# Varying a minibinder against TsaE

The target was the tRNA threonylcarbamoyladenosine biosynthesis protein TsaE, from Bacillota.

Target sequence: MAAMKFTTKSLEETKSLGRRLGSILNPGQVIALEGDLGAGKTTFTKSIALGLGVDDVVTSPTFNLINEYMGRLPVYHFDVYRLDGIDADYMGFDEYLFSDGVCIIEWADKIKELLPEDTLYIYIKKISETGREFDFKPNGKKSNEVMEVLMSC

Starting binder: LRAISPDISDEEYRRRVEEVAQFARRVAEASGNENLAINLNFGVKVLGVAGRLNISYTPEERRERRAERFNRPLEYLQDLEAEQAAQ

This is the structural model for those sequences.
């Protein structure tokens, strides 16, 4: 397992990174996005979804917790900002987290205890108006394989 | 509302999900809590896909998963209602 950092200096570089990631994801991958408000989680999610071939408009599901899309794989986009951690045990997140689709979760720390062991964590830090730092932390075999491919692109 | 078994029909399952949805709405309205309402609505949505998101499940595994997914949030809703009545 290896942590990896990417720095982007523009929106286009951020979108390119997301598209590259999306193009190589495998069935069942869970991606946990962390970062402050305005860090770019939704923008990065849109870029990942584009790399997966999603044609629909991707928006953050802040007020309904999940939006579902279809690219080359099912895509489940979560925003759990409004979730109470205790309620999560009974809400059925595991139906999606252990599915054959790709889960992309904004604010994933709120449901960290429910996440599969093999989750790809991505921490996003705003370093300037258009610059971002992405810290990728694969935590299992599937996530490590994705990172190896991402590094070779 | 009562727990379900894996053996119920798809038609009865849909009817029972509607009963839980109505129950969840009542609990959410009584609370006045917008986040609770959002969370409970998500839980009801999950009932519609229970056991269906992993295509490698056998039909029996799907039915068992569906029952488990139904019965857990039902218990949770009953606990919430009891807490509201005690306030």

Every structure and binding effect described here was predicted by computer, not measured.

## 1. N39→D and Y76→V

The binder's N39, on helix 2, lay against the target's L83, and Y76, on helix 3, against the target's Y90. Mutated to aspartate and valine, they gave a variant that scored far below the start and could not be placed reliably on the target. A charge beside leucine or the loss of an aromatic ring could have been responsible.

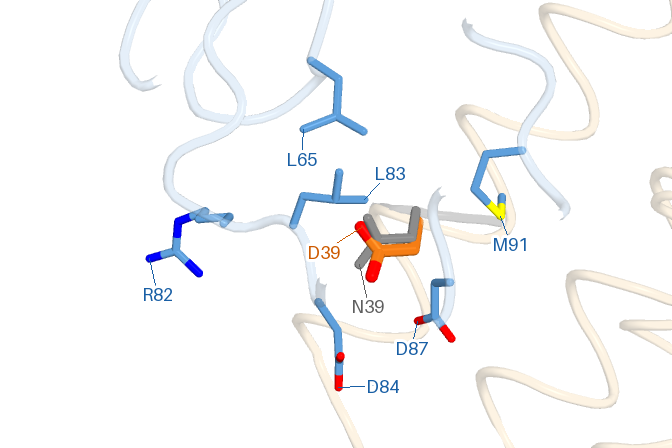
N39→D, overlaid on the earlier pose near target R82 and L83, with the old side chain gray, the new one orange and target residues blue. In every panel, a dashed line is a polar contact in that particular model; the text goes by what most predictions agree on, which may be fewer bonds.

## 2. I38→R

I38, on helix 2, touched the target's F63 and L65. Arginine here was predicted to weaken binding severely. No dependable binding arrangement emerged, probably because a long, charged side chain suited these oily neighbors poorly.

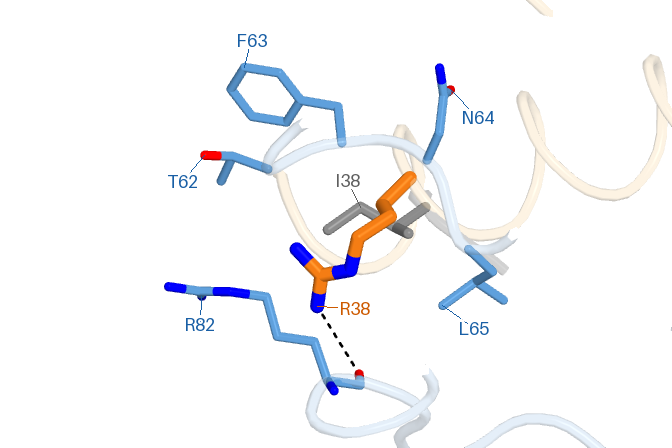
I38→R beside target F63, L65 and R82.

## 3. Y76→F

This mutation removed only the hydroxyl from Y76, the binder's partner for target Y90. It was computed to be highly unfavorable, and the binder's placement became uncertain. The hydroxyl apparently mattered, although the starting contacts did not show why.

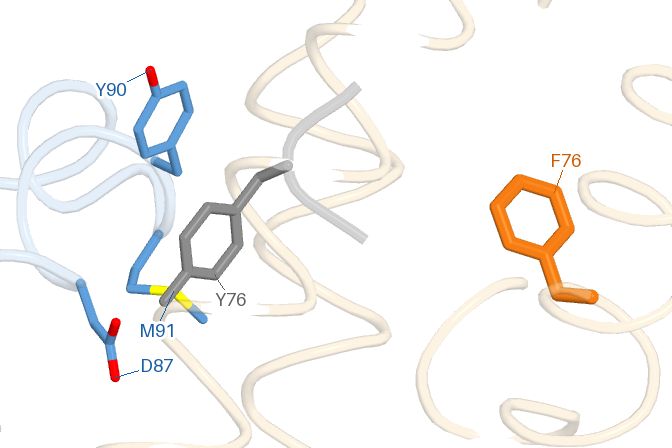
Y76→F, overlaid on the earlier pose near target D87, Y90 and M91.

## 4. N39→Y

Tyrosine replaced the binder's N39, next to target L83. The variant scored below the start. The ring reached the target's L65, R82, L83, I86 and M91, with hydrogen bonds to the backbone of R82 and L83. More contact was no guarantee of improvement, perhaps because the ring was too bulky for this pocket.

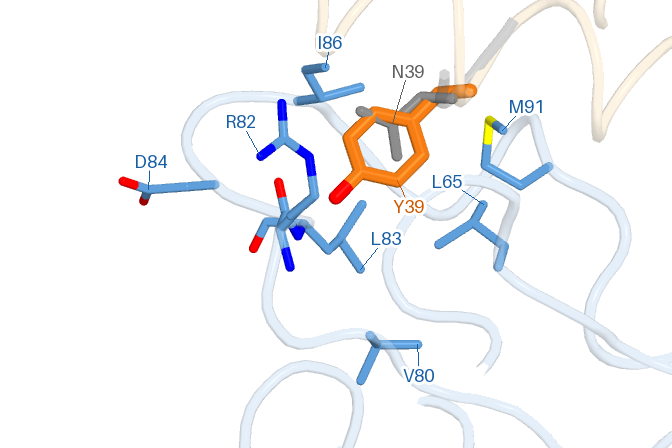
N39→Y among target L65, R82, L83, I86 and M91.

## 5. R69→N

From helix 3, R69 rested on the target's G92 and E95 and formed salt bridges with its D94 and E95. Asparagine was predicted to destabilize the complex greatly, leaving no trustworthy model of the interface. A short, neutral side chain presumably could not replace arginine's reach and charge.

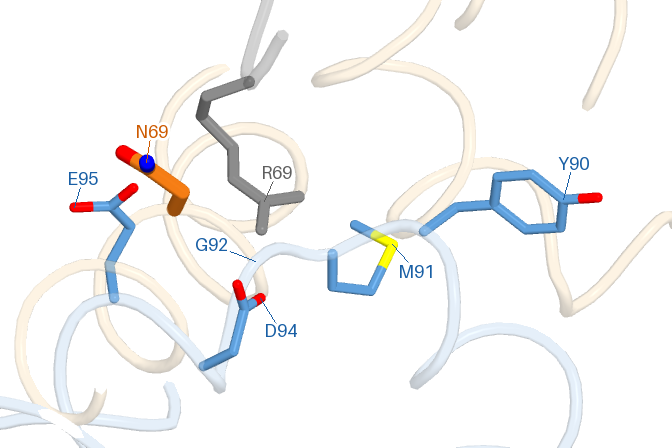
R69→N, overlaid on the earlier pose near target D94 and E95.

## 6. V46→P and R69→M

The binder's V46, on helix 2, and R69 both touched target G92 and E95, with R69 also supplying salt bridges. The double mutant scored far below the start, and its position on the target was unresolved. Proline tends to disrupt helices and methionine cannot form salt bridges, so either could have done the damage.

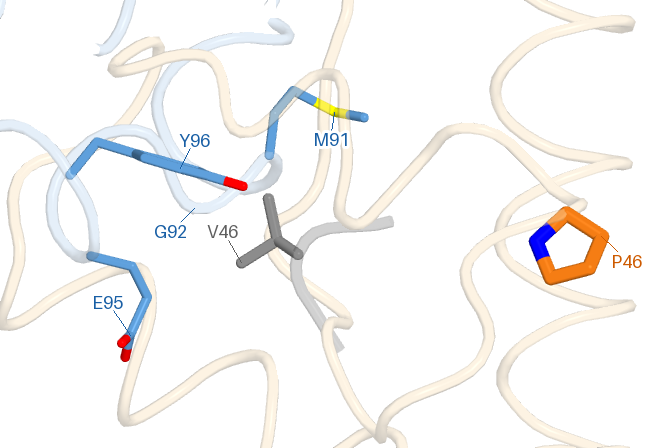
V46→P, overlaid on the earlier pose near target G92, E95 and Y96.

## 7. P73→F

P73, on helix 3, only grazed the target's Y90. Phenylalanine in its place was predicted to strengthen binding, and this became the best design so far. The new ring settled against target M91. It probably helped by covering hydrophobic surface, and removing a proline may also have steadied the helix.

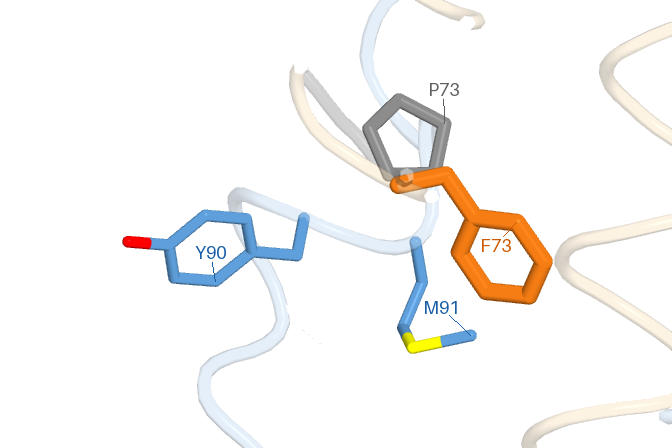
P73→F beside target Y90 and M91.

## 8. E34→P and A50→L

The binder's E34, on helix 2, formed a salt bridge with target R82, while its loop residue A50 brushed target E95. Together, the mutations were computed to be unfavorable against the round 7 design. L50 leaned on the target's E95, but P34 made no lasting contact and the binder's N35 stopped packing against R82. A looser hold on that arginine may have outweighed the added contact.

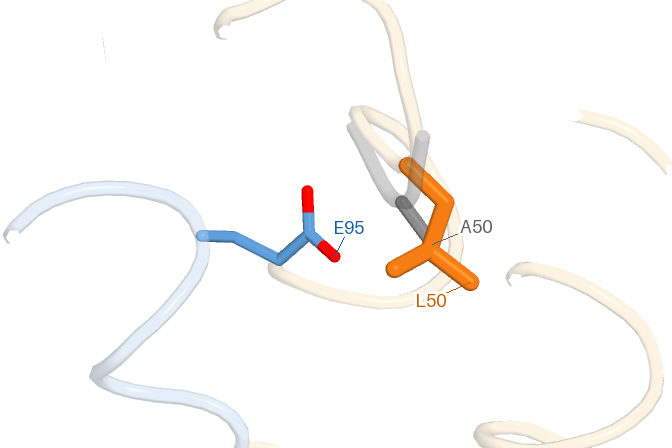
A50→L beside target E95.

## 9. G43→E

G43, on helix 2, scarcely reached the target's M91. With glutamate there, the design scored below the best so far. E43 touched target Y90 and M91 and hydrogen-bonded to the latter's backbone, but the binder's N35, N39 and F42 each lost a contact. Fitting a side chain into this space may have nudged the helix aside.

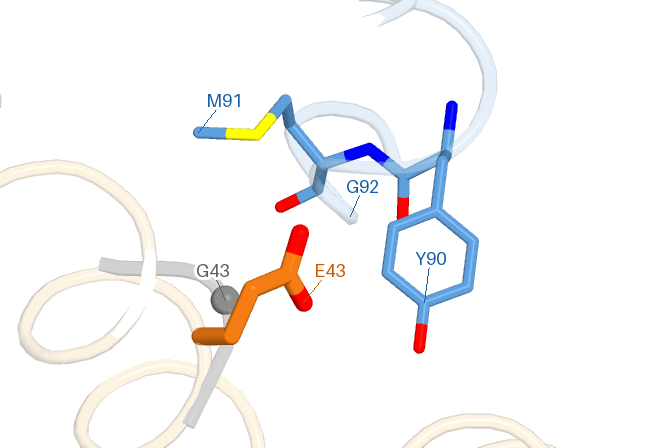
G43→E near target Y90, M91 and G92.

## 10. F42→Y

F42 extended from helix 2 into a hydrophobic pocket formed by the target's L65, I66, M91, F93 and Y96. Adding a hydroxyl was predicted to weaken binding. Tyrosine kept those neighbors except Y96, while the binder's N35, N39 and F73 also lost contacts. The pocket seemed a poor home for a polar tip.

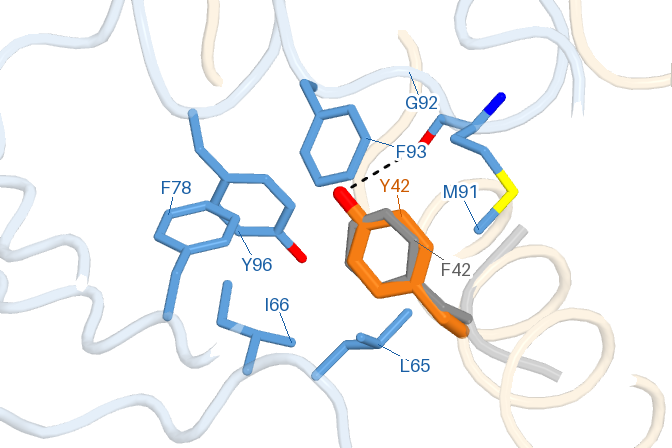
F42→Y among target L65, I66, M91, F93 and Y96.

## 11. F42→W

Tryptophan next took the place of the binder's F42 in the same pocket. This variant scored far below the best design so far. W42 also missed target Y96, and although the binder's loop gained contacts, N35, N39 and V46 on helix 2 lost some. The larger ring probably changed how the helix was seated.

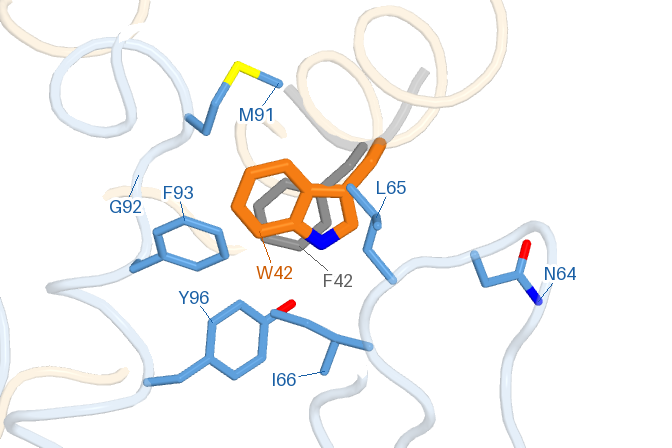
F42→W among target L65, I66, M91, F93 and Y96.

## 12. N39→L and Y76→W

In the best design so far, N39 touched target L83 and I86, and Y76 touched target I86, Y90 and M91. Leucine and tryptophan together were predicted to stabilize the complex, and both were carried forward. L39 added target M91 to its neighbors, while W76 kept Y90 and M91. Leucine plausibly matched the oily surroundings better than asparagine, but this round alone could not assign credit.

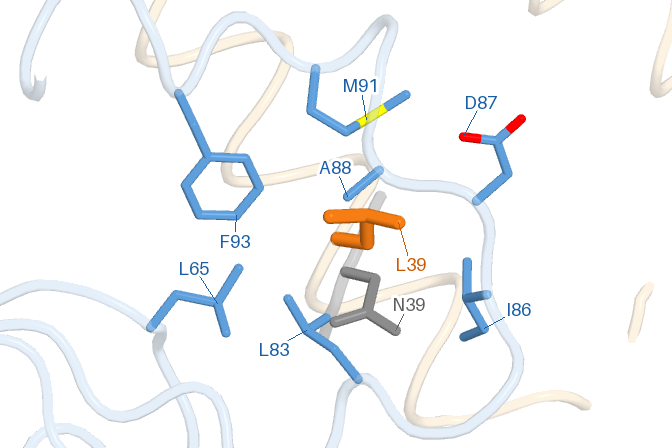
N39→L among target L83, I86, M91 and F93.

## 13. W76→Y

The binder's W76, lying against target Y90 and M91, was returned to tyrosine. The result scored above the round 12 design and replaced it. Y76 touched only M91 in this model, so the contacts did not explain the gain. With L39 now the sole difference from round 7, however, the previous improvement could be credited to leucine.

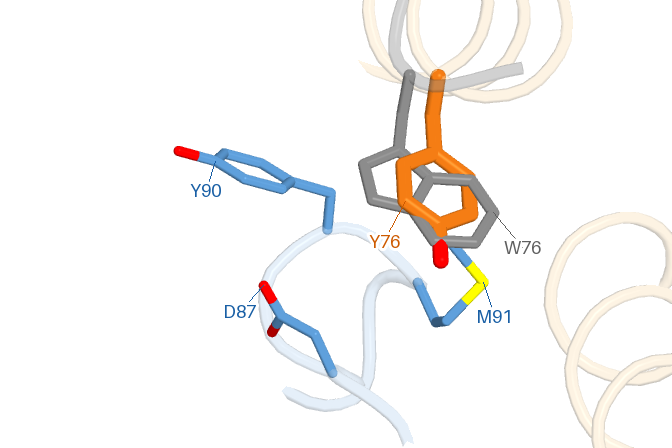
W76→Y near target D87, Y90 and M91.

## 14. F42→Q

The binder's F42 now contacted target L65, I66, F78, M91, F93 and Y96. Glutamine was computed to be strongly unfavorable. It hydrogen-bonded to the backbone of target L65 but packed against only L65 and I66, and the binder's E34 and N35 lost contacts with target R82. The polar bond was apparently little compensation for a buried ring.

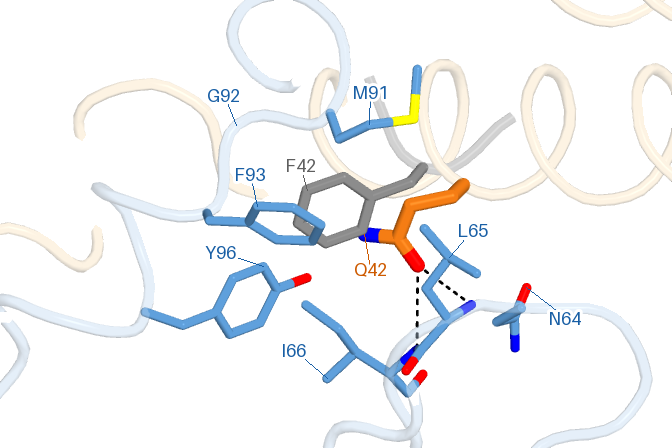
F42→Q among target L65, I66, M91, F93 and Y96.

## 15. I55→S

I55, in the binder's loop, hydrogen-bonded to target D100 through its backbone. Serine was predicted to strengthen binding and was kept. S55 preserved that bond and added another from its side chain, while neighboring N54 bonded to the backbone of target F98. A small hydroxyl likely suited the aspartate better than a hydrocarbon did.

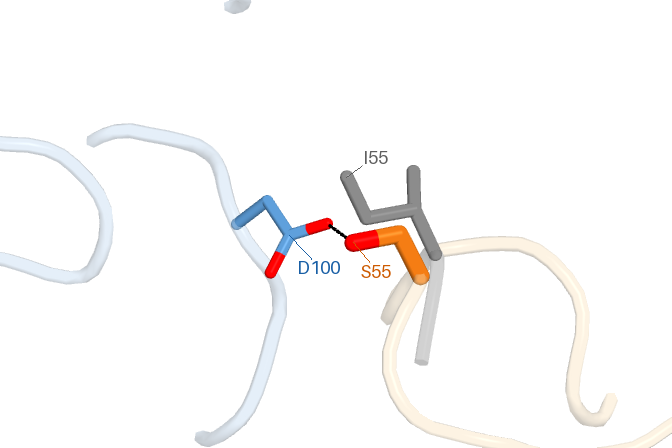
I55→S beside target D100.

## 16. V46→M

Methionine replaced the binder's V46, which sat against target G92 and E95. The mutation was predicted to destabilize the complex substantially. M46 additionally reached target Y96, but the binder's E34, F42 and K45 lost contacts with target R82, F78 and I66, respectively. The longer side chain may have wedged helix 2 out of position.

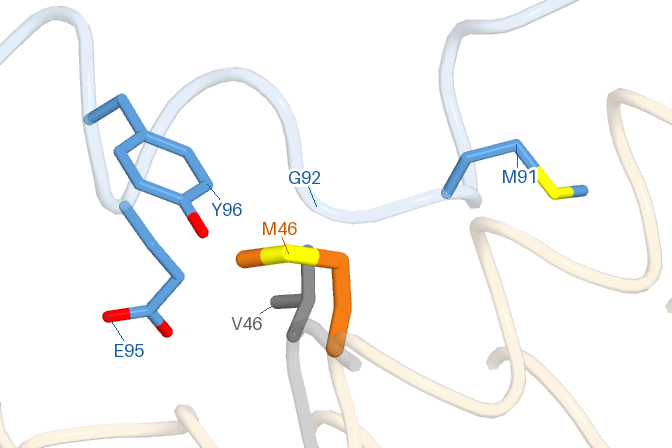
V46→M near target G92, E95 and Y96.

## 17. R72→A

R72, on helix 3, lay against the target's Y90. Trimmed to alanine, it gave a variant that scored about level with the best design so far and was not adopted. A72 made no consistent target contact, suggesting that the arginine had contributed little.

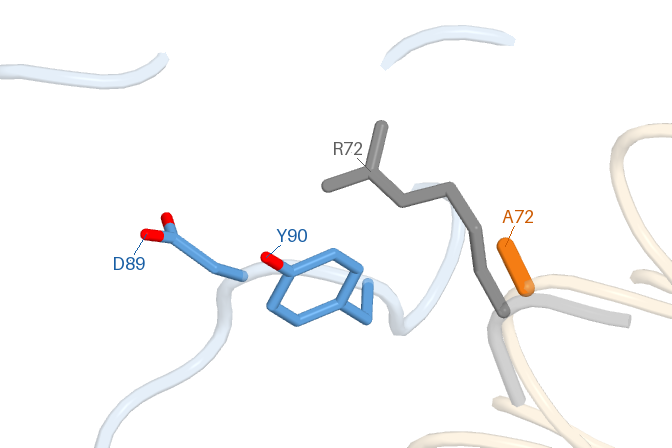
R72→A near target D89 and Y90.

## What TsaE wants from a binder

The best design overall came from round 15. It carried N39→L, I55→S and P73→F, scored far above the start and had a confidently predicted interface.

Final binder: LRAISPDISDEEYRRRVEEVAQFARRVAEASGNENLAILLNFGVKVLGVAGRLNSSYTPEERRERRAERFNRFLEYLQDLEAEQAAQ

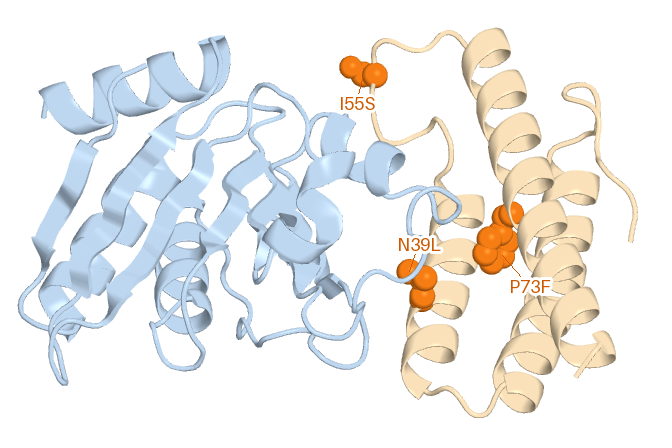
The final complex, with the target pale blue, the binder pale orange and side chains that differ from the start as orange spheres.

The predictions favored a closely fitted hydrophobic face on the binder's helix 2: isoleucine at 38, leucine at 39 against target L83, I86 and M91, phenylalanine in the pocket at 42, and compact valine at 46. On helix 3, they favored phenylalanine at 73 and tyrosine at 76, together covering the target's Y90 and M91.

Around this core, the favored design paired polar groups. The binder's R65 and R69 met target D94 and E95, its E34 and N35 held target R82, and its S55 bonded to target D100. Of the arginines mutated, R69 appeared essential and R72 dispensable.

The predictions argued against charge at binder positions 38 and 43, a polar or larger residue at 42, tyrosine at 39, methionine at 46, and even conservative replacements for Y76. Several bulkier side chains gained contacts locally while others vanished, so each mutation is best judged across the whole interface.